The target is TsaE, a tRNA threonylcarbamoyladenosine biosynthesis protein from an Omnitrophica bacterium.

Target sequence: MPGVTRTSKSEEETMGLAARFARHLKKGDIVALKGELGAGKTVFVKGAASALGIDPDSVNSPTFVIMNHYPGKTALYHFDLYRLEKPQEISSVNFDEYFYGDGICFIEWPERLGGLLPENHWLVELRHKSEDQRDLCISYPSNPRQKFSL

Starting nanobody, numbered sequentially along the chain: QVQLQESGGGLVQAGGSLRLSCAASGGTFSIRIMGWFRQAPGKEREFVAASHLRYGLTYYADSVRGRFTISRDNAKNTVYLEMNSLKPEDTAVYYCAARVKRRSTFLSAENYDFWGQGTQVTVSS

Modelled complex:
């Protein structure tokens, strides 16, 4: 099976799942977050941040600033690429400094990166199922047998 | 103003268990995170565990992960630290701390706004 799928019935449950997932993360890991607007990508980052010792209430979407940096034991870099539409806007940011650095990167709207997204990344897909329900699918595309538990 | 009162400390043999309590009063609806720190003689105060009261998320220092459990009773405005498999190196004064302000990390003592007086835990060999 190429990944792990769970249904979440609330933001609190999404945060709990994200926190359990994030305990598997190591320095240099990249987490690509796919989903429609309002699918819970930022809520997922809040939960994951808590597992890294970052107050989930301090985590906000970086849509307008592109990236928020949360220093700590392991730095968390939270990207939201929603507003980067032109190729020159994407190419003007030195993503490699972060993607190949010592922190953990969470990337909302990773589709905007094209070939700049490293092949070795976690993929989290959030799909709207109903008003309060989301399906979360977590996988590692370059190694679909990558083991982890939720 | 938030006030914190710890209880449950004492003397216990290595391998034993203790349960610490921290009761919060005054302005408790503003508390976002409650945590435990400890300080051994001659050492700096170090993080032990924390719980985010609204989300129920918990975090543990590596030295206690798997042995200690933080829990909460929101009706009593109380958090607990259940300490199992205690070791002599767990001997310290344990402090309850509460955080009302938003800050990035909850692992540093400087980012907590209110503190209890501490309760002694002594683990004999």
């Amino acid at each position: 099976m190429p990944g792990v799928t769970r249904t979440s019935k609330s933001e609190e449950e999404t945060m709990g799942l994200a926190a359990r997932f994030a305990r598997h993360l190591k320095k240099g890991d990249i987490v690509a977050l796919k989903g429609e607007l309002g699918a819970g990508k930022t809520v997922f980052v809040k939960g994951a941040a808590s597992a890294l010792g970052i107050d989930p209430d301090s985590v906000n979407s970086p849509t307008f600033v592109i990236m928020n940096h949360y220093p700590g034991k392991t730095a968390l870099y939270h990207f939201d690429l929603y507003r980067l539409e032109k190729p020159q806007e994407i190419s003007s940011v030195n993503f490699d400094e972060y993607f190949y650095g010592d922190g953990i990167c969470f990337i909302e709207w990773p589709e905007r990166l094209g070939g700049l997204l490293p092949e070795n990344h976690w993929l989290v897909e959030l799909r709207h199922k109903s008003e309060d329900q989301r399906d979360l699918c977590i996988s590692y595309p370059s190694n679909p047998r990558q083991k982890f538990s939720l | 103003q938030v006030q914190l009162q710890e209880s449950g400390g004492g003397l216990v043999q290595a391998g034993g268990s203790l349960r610490l309590s921290c009761a919060a009063s005054g302005g408790t609806f503003s508390i976002r995170i409650m945590g435990w720190f400890r300080q051994a003689p001659g050492k700096e105060r170090e993080f032990v565990a924390a719980s985010h009261l609204r989300y129920g998320l918990t975090y543990y220092a590596d030295s206690v992960r798997g042995r200690f459990t933080i829990s909460r009773d929101n009706a009593k405005n109380t958090v607990y630290l259940e300490m199992n498999s205690l070791k002599p190196e767990d001997t310290a004064v344990y402090y309850c701390a509460a955080r009302v302000k938003r800050r990035s990390t909850f692992l540093s003592a400087e980012n907590y706004d209110f503190w209890g007086q501490g309760t002694q835990v002594t683990v004999s060999s």

All structures and outcomes here are computed, and none is measured by experiment.

## Trial 1: Y55F and G56R

In the binder's CDR2, Tyr55 rests against target Met15 and Pro56 and hydrogen-bonds to target Asp57, while Gly56 grazes target Glu12. In simulations of the complex, the Y55F/G56R variant is predicted to bind less favorably than the starting design, which remains the working design. Phe55 keeps the packing and Arg56 forms a salt bridge with Glu12. These may not make up for the lost hydroxyl bond or glycine's backbone freedom.

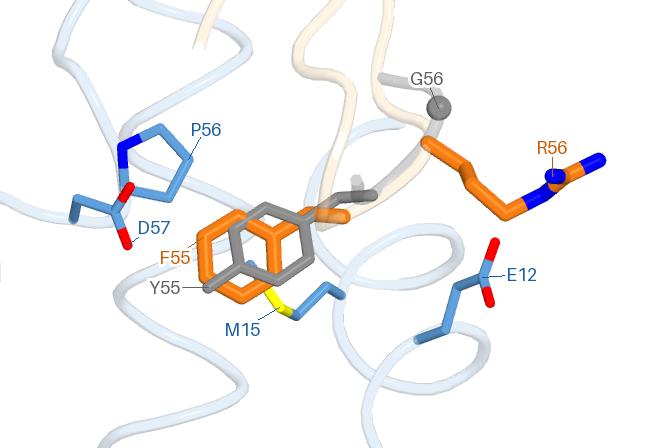
Y55F and G56R with target Glu12, Met15, Pro56 and Asp57, showing old side chains in gray, new ones in orange and target residues in blue. Throughout, dashed lines are the polar contacts of just the one model drawn; the discussion ignores those that don't recur across predictions.

## Trial 2: V100T and T105N

In CDR3, Val100 has no lasting target contact, and Thr105 hydrogen-bonds to the backbone of target Gly53. I read the pair as a predicted loss for binding, and it is dropped. Thr100 still makes no steady contact, and Asn105 only brushes Gly53. The missing hydrogen bond may contribute, though the mutations are not separated.

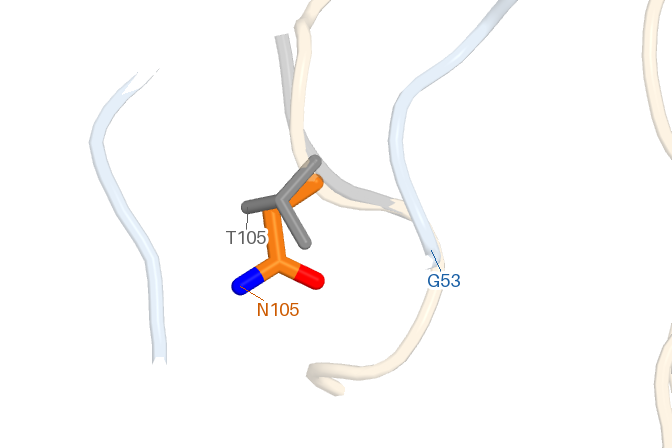
T105N with target Gly53.

## Trial 3: R54A and R102K

Binder Arg54 in CDR2 lightly touches target Glu12, and Arg102 in CDR3 does the same to target Asp57. The computed outcome of these mutations is a decline in binding, so neither is kept. Ala54 and Lys102 remain peripheral, and binder Ile33 loses its packing against target Asp55. Removing a positive charge near Glu12 could be the cost.

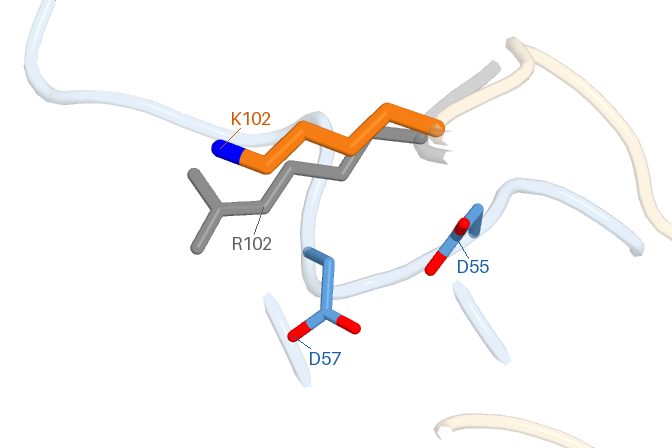
R102K with target Asp55 and Asp57.

## Trial 4: R32H and L57R

Arg32 in CDR1 forms a salt bridge with target Asp57, and Leu57 in CDR2 lies against target Met15, Ser50 and Pro56. In this binder, the pair sharply reduces predicted binding and is discarded. No reliable pose emerges. Histidine is a shorter, mostly neutral partner for aspartate, and arginine brings charge to a largely nonpolar patch, so either could be responsible.

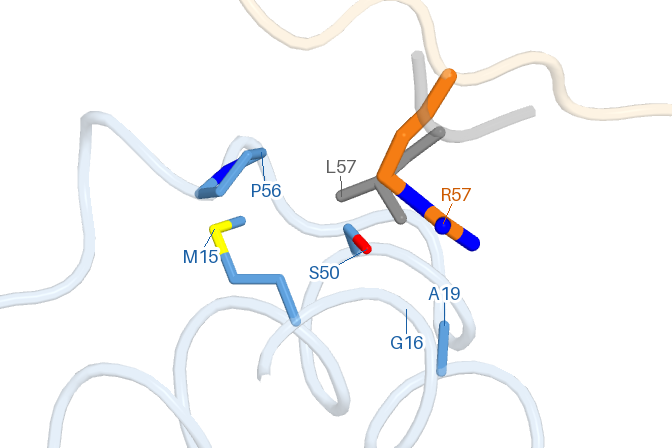
L57R with target Met15, Gly16, Ala19, Ser50 and Pro56.

## Trial 5: S104D and L107I

In CDR3, Ser104 makes a backbone-to-backbone hydrogen bond with target Asp55, and Leu107 leans on target Gly53. Note: these mutations are expected to leave the complex about as strong, and the working design stays. Asp104 preserves the bond, which needs no particular side chain. Ile107 loses steady contact and binder Tyr55 loosens, while binder Phe106 gains packing against target Pro56, perhaps compensating.

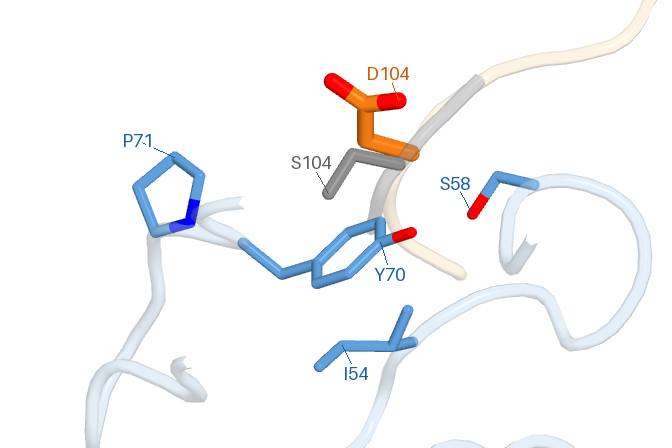
S104D with target Ile54, Ser58, Tyr70 and Pro71.

## Trial 6: Y55W and Y59Q

Binder Tyr55 contacts target Met15, Pro56 and Asp57, and Tyr59, also in CDR2, covers target Ala51, Leu52 and Gly53. In simulations, this variant is predicted to bind far less favorably than the working design and is set aside. Its placement is uncertain. Tryptophan may be too bulky, or glutamine may poorly replace a flat ring against the target's helix end.

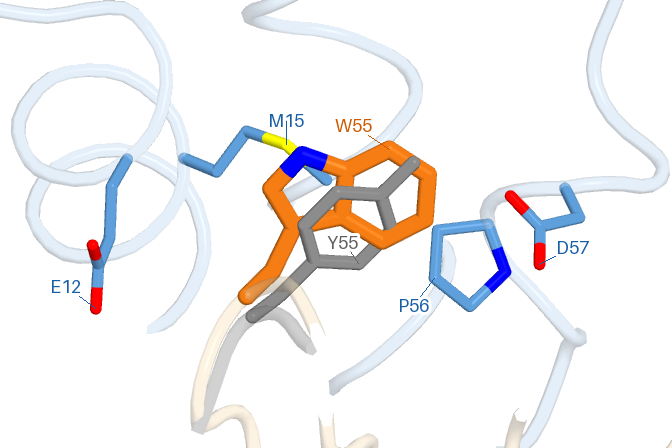
Y55W with target Glu12, Met15, Pro56 and Asp57.

## Trial 7: R102Y and T105R

Binder Arg102 skims target Asp57, and Thr105 bonds to the backbone of target Gly53. As I see the prediction, the pair is a loss for binding, and the working design stands. Without a dependable pose, I can only suggest lost charge near Asp57 or crowding by the long Arg105.

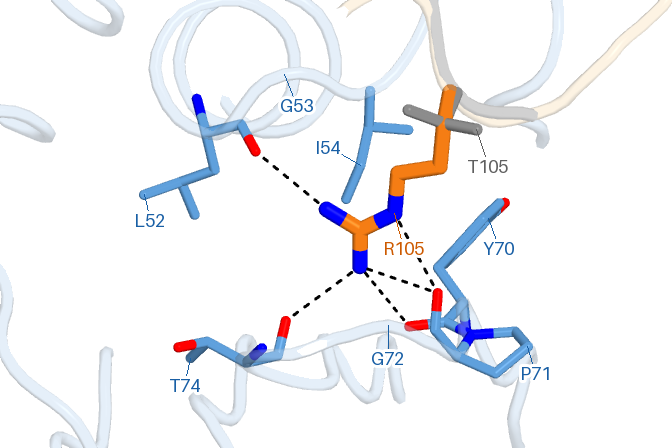
T105R with target Leu52, Gly53, Ile54, Tyr70, Pro71, Gly72 and Thr74.

## Trial 8: H52F and T105N

His52 in CDR2 sits against target Pro56 and hydrogen-bonds to target Asp57, while binder Thr105 bonds to target Gly53. The modelled outcome is essentially no change in binding, and neither mutation is adopted. Both hydrogen bonds disappear, but Phe52 contacts target Ser50 and Pro56, and binder Arg32 gains a salt bridge with target Asp55. Gains and losses may cancel, so the Thr105 bond does not look indispensable.

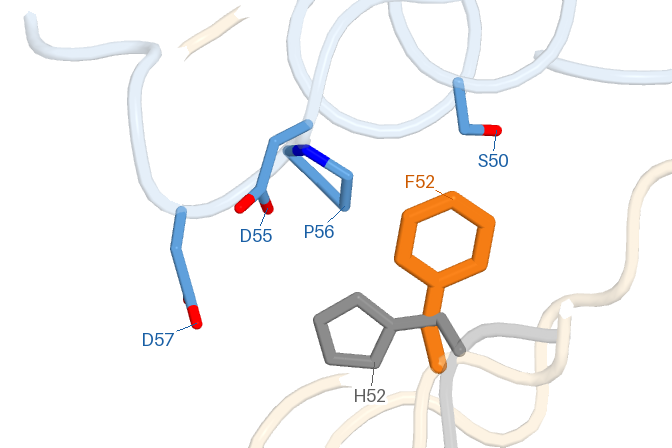
H52F with target Ser50, Asp55, Pro56 and Asp57.

## Trial 9: T58Q and R102H

Thr58 in CDR2 hydrogen-bonds through its backbone to target Arg23, and binder Arg102 sits at the fringe of target Asp57. Together, the mutations reduce predicted binding and are not kept. The model cannot place this variant confidently. Histidine at 102 would give up most of the charge near Asp57, but the cause is unresolved.

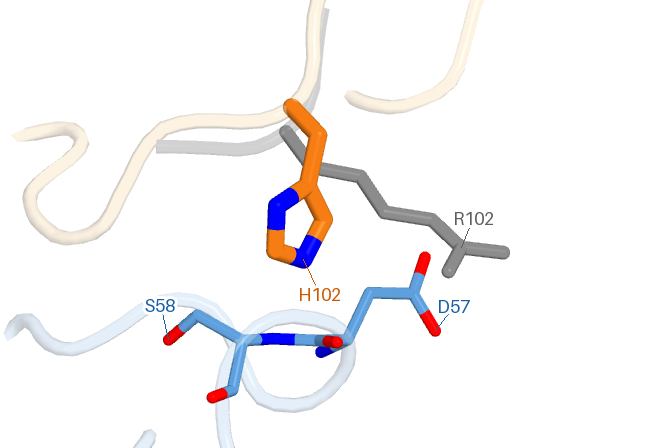
R102H with target Asp57 and Ser58.

## Trial 10: L57V and Y59K

Binder Leu57 meets target Met15, Ser50 and Pro56, and binder Tyr59 lies over target Ala51 through Gly53. Note: this pair is expected to weaken the complex greatly, so it is dropped. No convincing pose is found. Shortening the leucine and swapping the ring for a flexible, charged chain probably erodes the nonpolar contact surface.

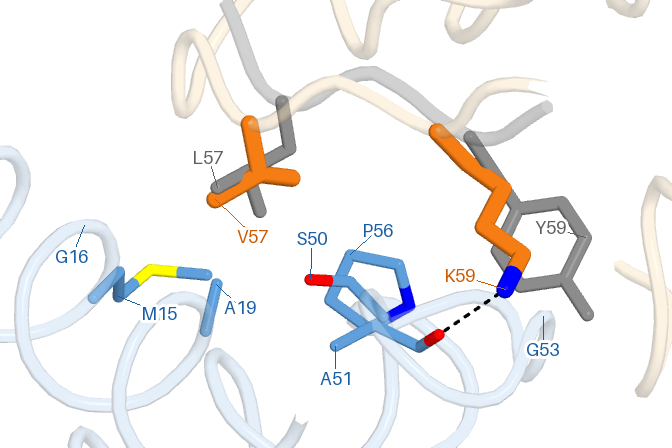
L57V and Y59K with target Met15, Gly16, Ala19, Ser50, Ala51, Gly53 and Pro56.

## Trial 11: L57E and L107I

Binder Leu57 occupies the patch around target Met15, and Leu107 rests on target Gly53. In the modelled complex, the variant is predicted to bind far less favorably than the working design and is discarded. The pose is again unreliable. Since L107I was tolerated in trial 5, suspicion falls on Glu57, a charge that would be costly to bury here.

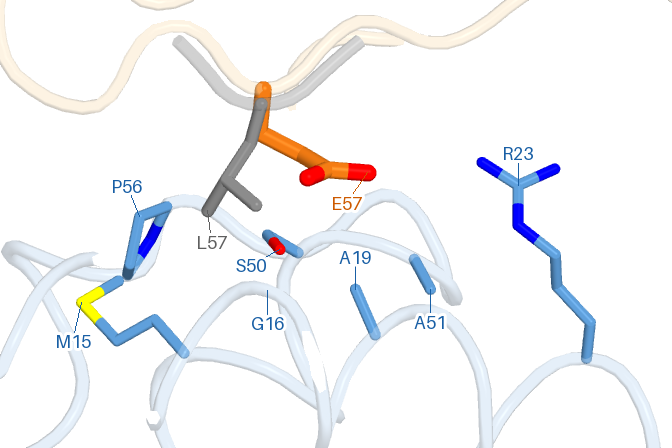
L57E with target Met15, Gly16, Ala19, Arg23, Ser50, Ala51 and Pro56.

## Trial 12: R102K and S108T

In CDR3, Arg102 makes glancing contact with target Asp57, and Ser108 has no steady partner. I take the pair as a predicted gain for binding, and it enters the working design. Lys102 now settles against Asp57, while Thr108 stays off the target and may influence loop shape. R102K also appeared in the variant predicted to be weaker in trial 3, so it cannot take the credit alone.

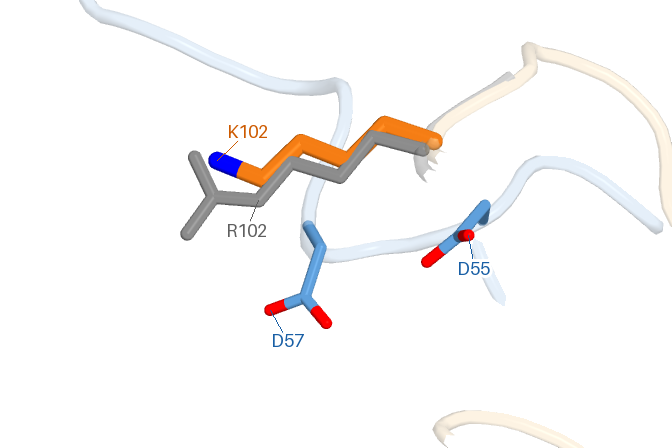
R102K with target Asp55 and Asp57.

## Trial 13: Y55P and S104Q

Binder Tyr55 contacts target Met15, Pro56 and Asp57, and Ser104 pairs its backbone with that of target Asp55. The computed outcome is a steep decline in binding, and the working design is unchanged. No trustworthy pose results. Proline removes the aromatic ring and constrains CDR2, making it the likelier cause, since position 104 tolerated aspartate earlier.

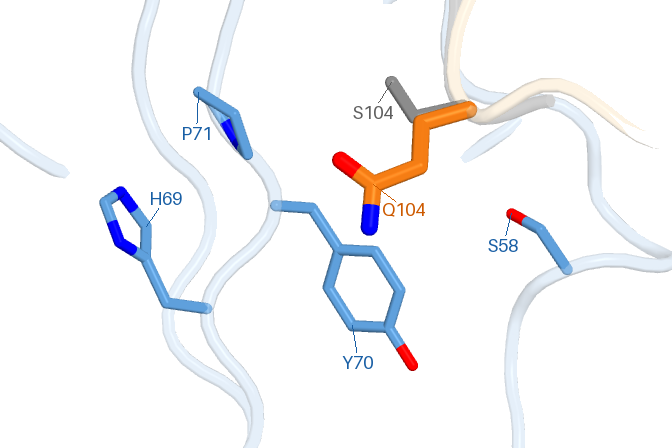
S104Q with target Ser58, His69, Tyr70 and Pro71.

## Trial 14: R99L and K101R

In CDR3, Arg99 forms a salt bridge with target Asp55, and Lys101 has no persistent contact. In this binder, the pair greatly boosts predicted binding, and both mutations are carried forward. Leu99 and Arg101 only graze Asp55, but binder Arg32 now bridges to it and lies against target Asp57. Binder Leu57 gains packing with target Pro56, while binder Tyr55 loses its hold on Pro56 and Asp57. Removing Arg99 may free Asp55 for Arg32, though neither mutation is tested alone.

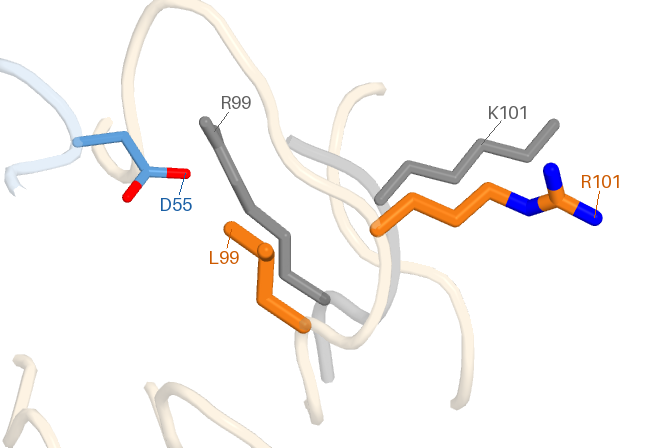
R99L and K101R with target Asp55.

## Trial 15: Y55R and L57V

Binder Tyr55 now touches only target Met15, and binder Leu57 contacts target Met15 and Pro56. Note: these mutations are expected to weaken the complex, and they are not kept. Arg55 gains a salt bridge with target Asp57 but approaches the like-charged target Lys46. Val57 trades Pro56 for target Ser50, and binder Tyr59 slips off target Gly53. Repulsion and poorer packing may outweigh the new bridge.

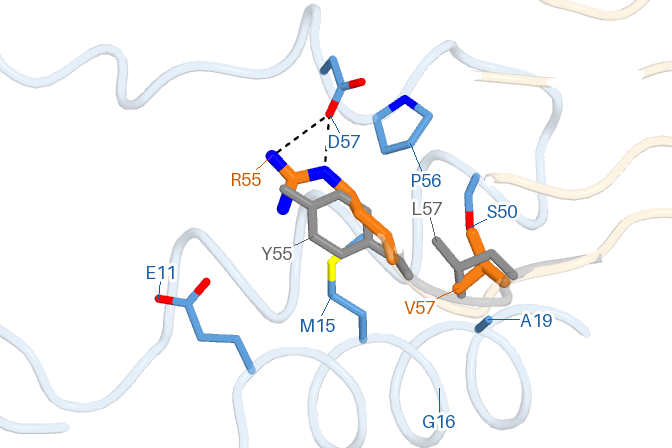
Y55R and L57V with target Glu11, Met15, Gly16, Ala19, Ser50, Pro56 and Asp57.

## The final design

The best design comes from trial 14 and carries R99L, K101R, R102K and S108T. It is predicted to bind far better than the start, with a confidently modelled interface.

Final sequence: QVQLQESGGGLVQAGGSLRLSCAASGGTFSIRIMGWFRQAPGKEREFVAASHLRYGLTYYADSVRGRFTISRDNAKNTVYLEMNSLKPEDTAVYYCAALVRKRSTFLTAENYDFWGQGTQVTVSS

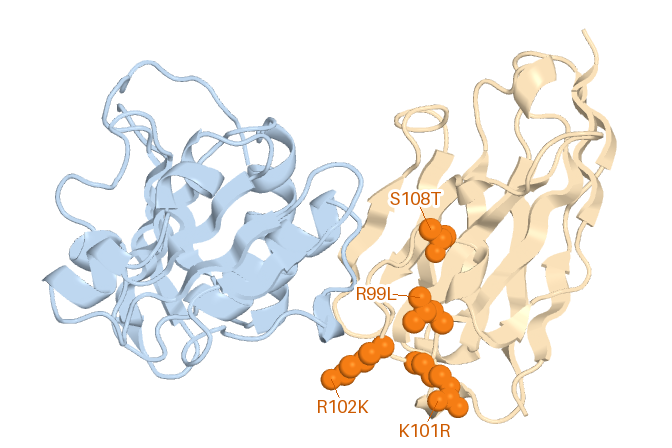
The final complex, with the target pale blue, the binder pale orange and side chains that differ from the start as orange spheres.

## What the target wants

The predictions favor positive and polar groups around target Asp55 and Asp57. Binder Arg32 bridges both, His52 hydrogen-bonds to Asp57, and Lys102 lies against it. Framework Arg72 adds a salt bridge with target Glu12.

They also favor nonpolar and aromatic side chains next to this acidic patch: binder Tyr55 and Leu57 at target Met15, and Tyr59, Phe106 and Leu107 around target Gly53. The backbones of binder Arg103 and Ser104 hydrogen-bond to target Asp55, with some apparent side-chain freedom at 104.

Because mutations came in pairs, the cautions are inferences. The predictions disfavor charging or shortening binder Leu57, replacing Tyr55 or Tyr59, and losing the positive charge at 102. Extra salt bridges do not guarantee a gain, as the variants with binder Arg55 or Arg56 each add one and are still predicted to bind less well.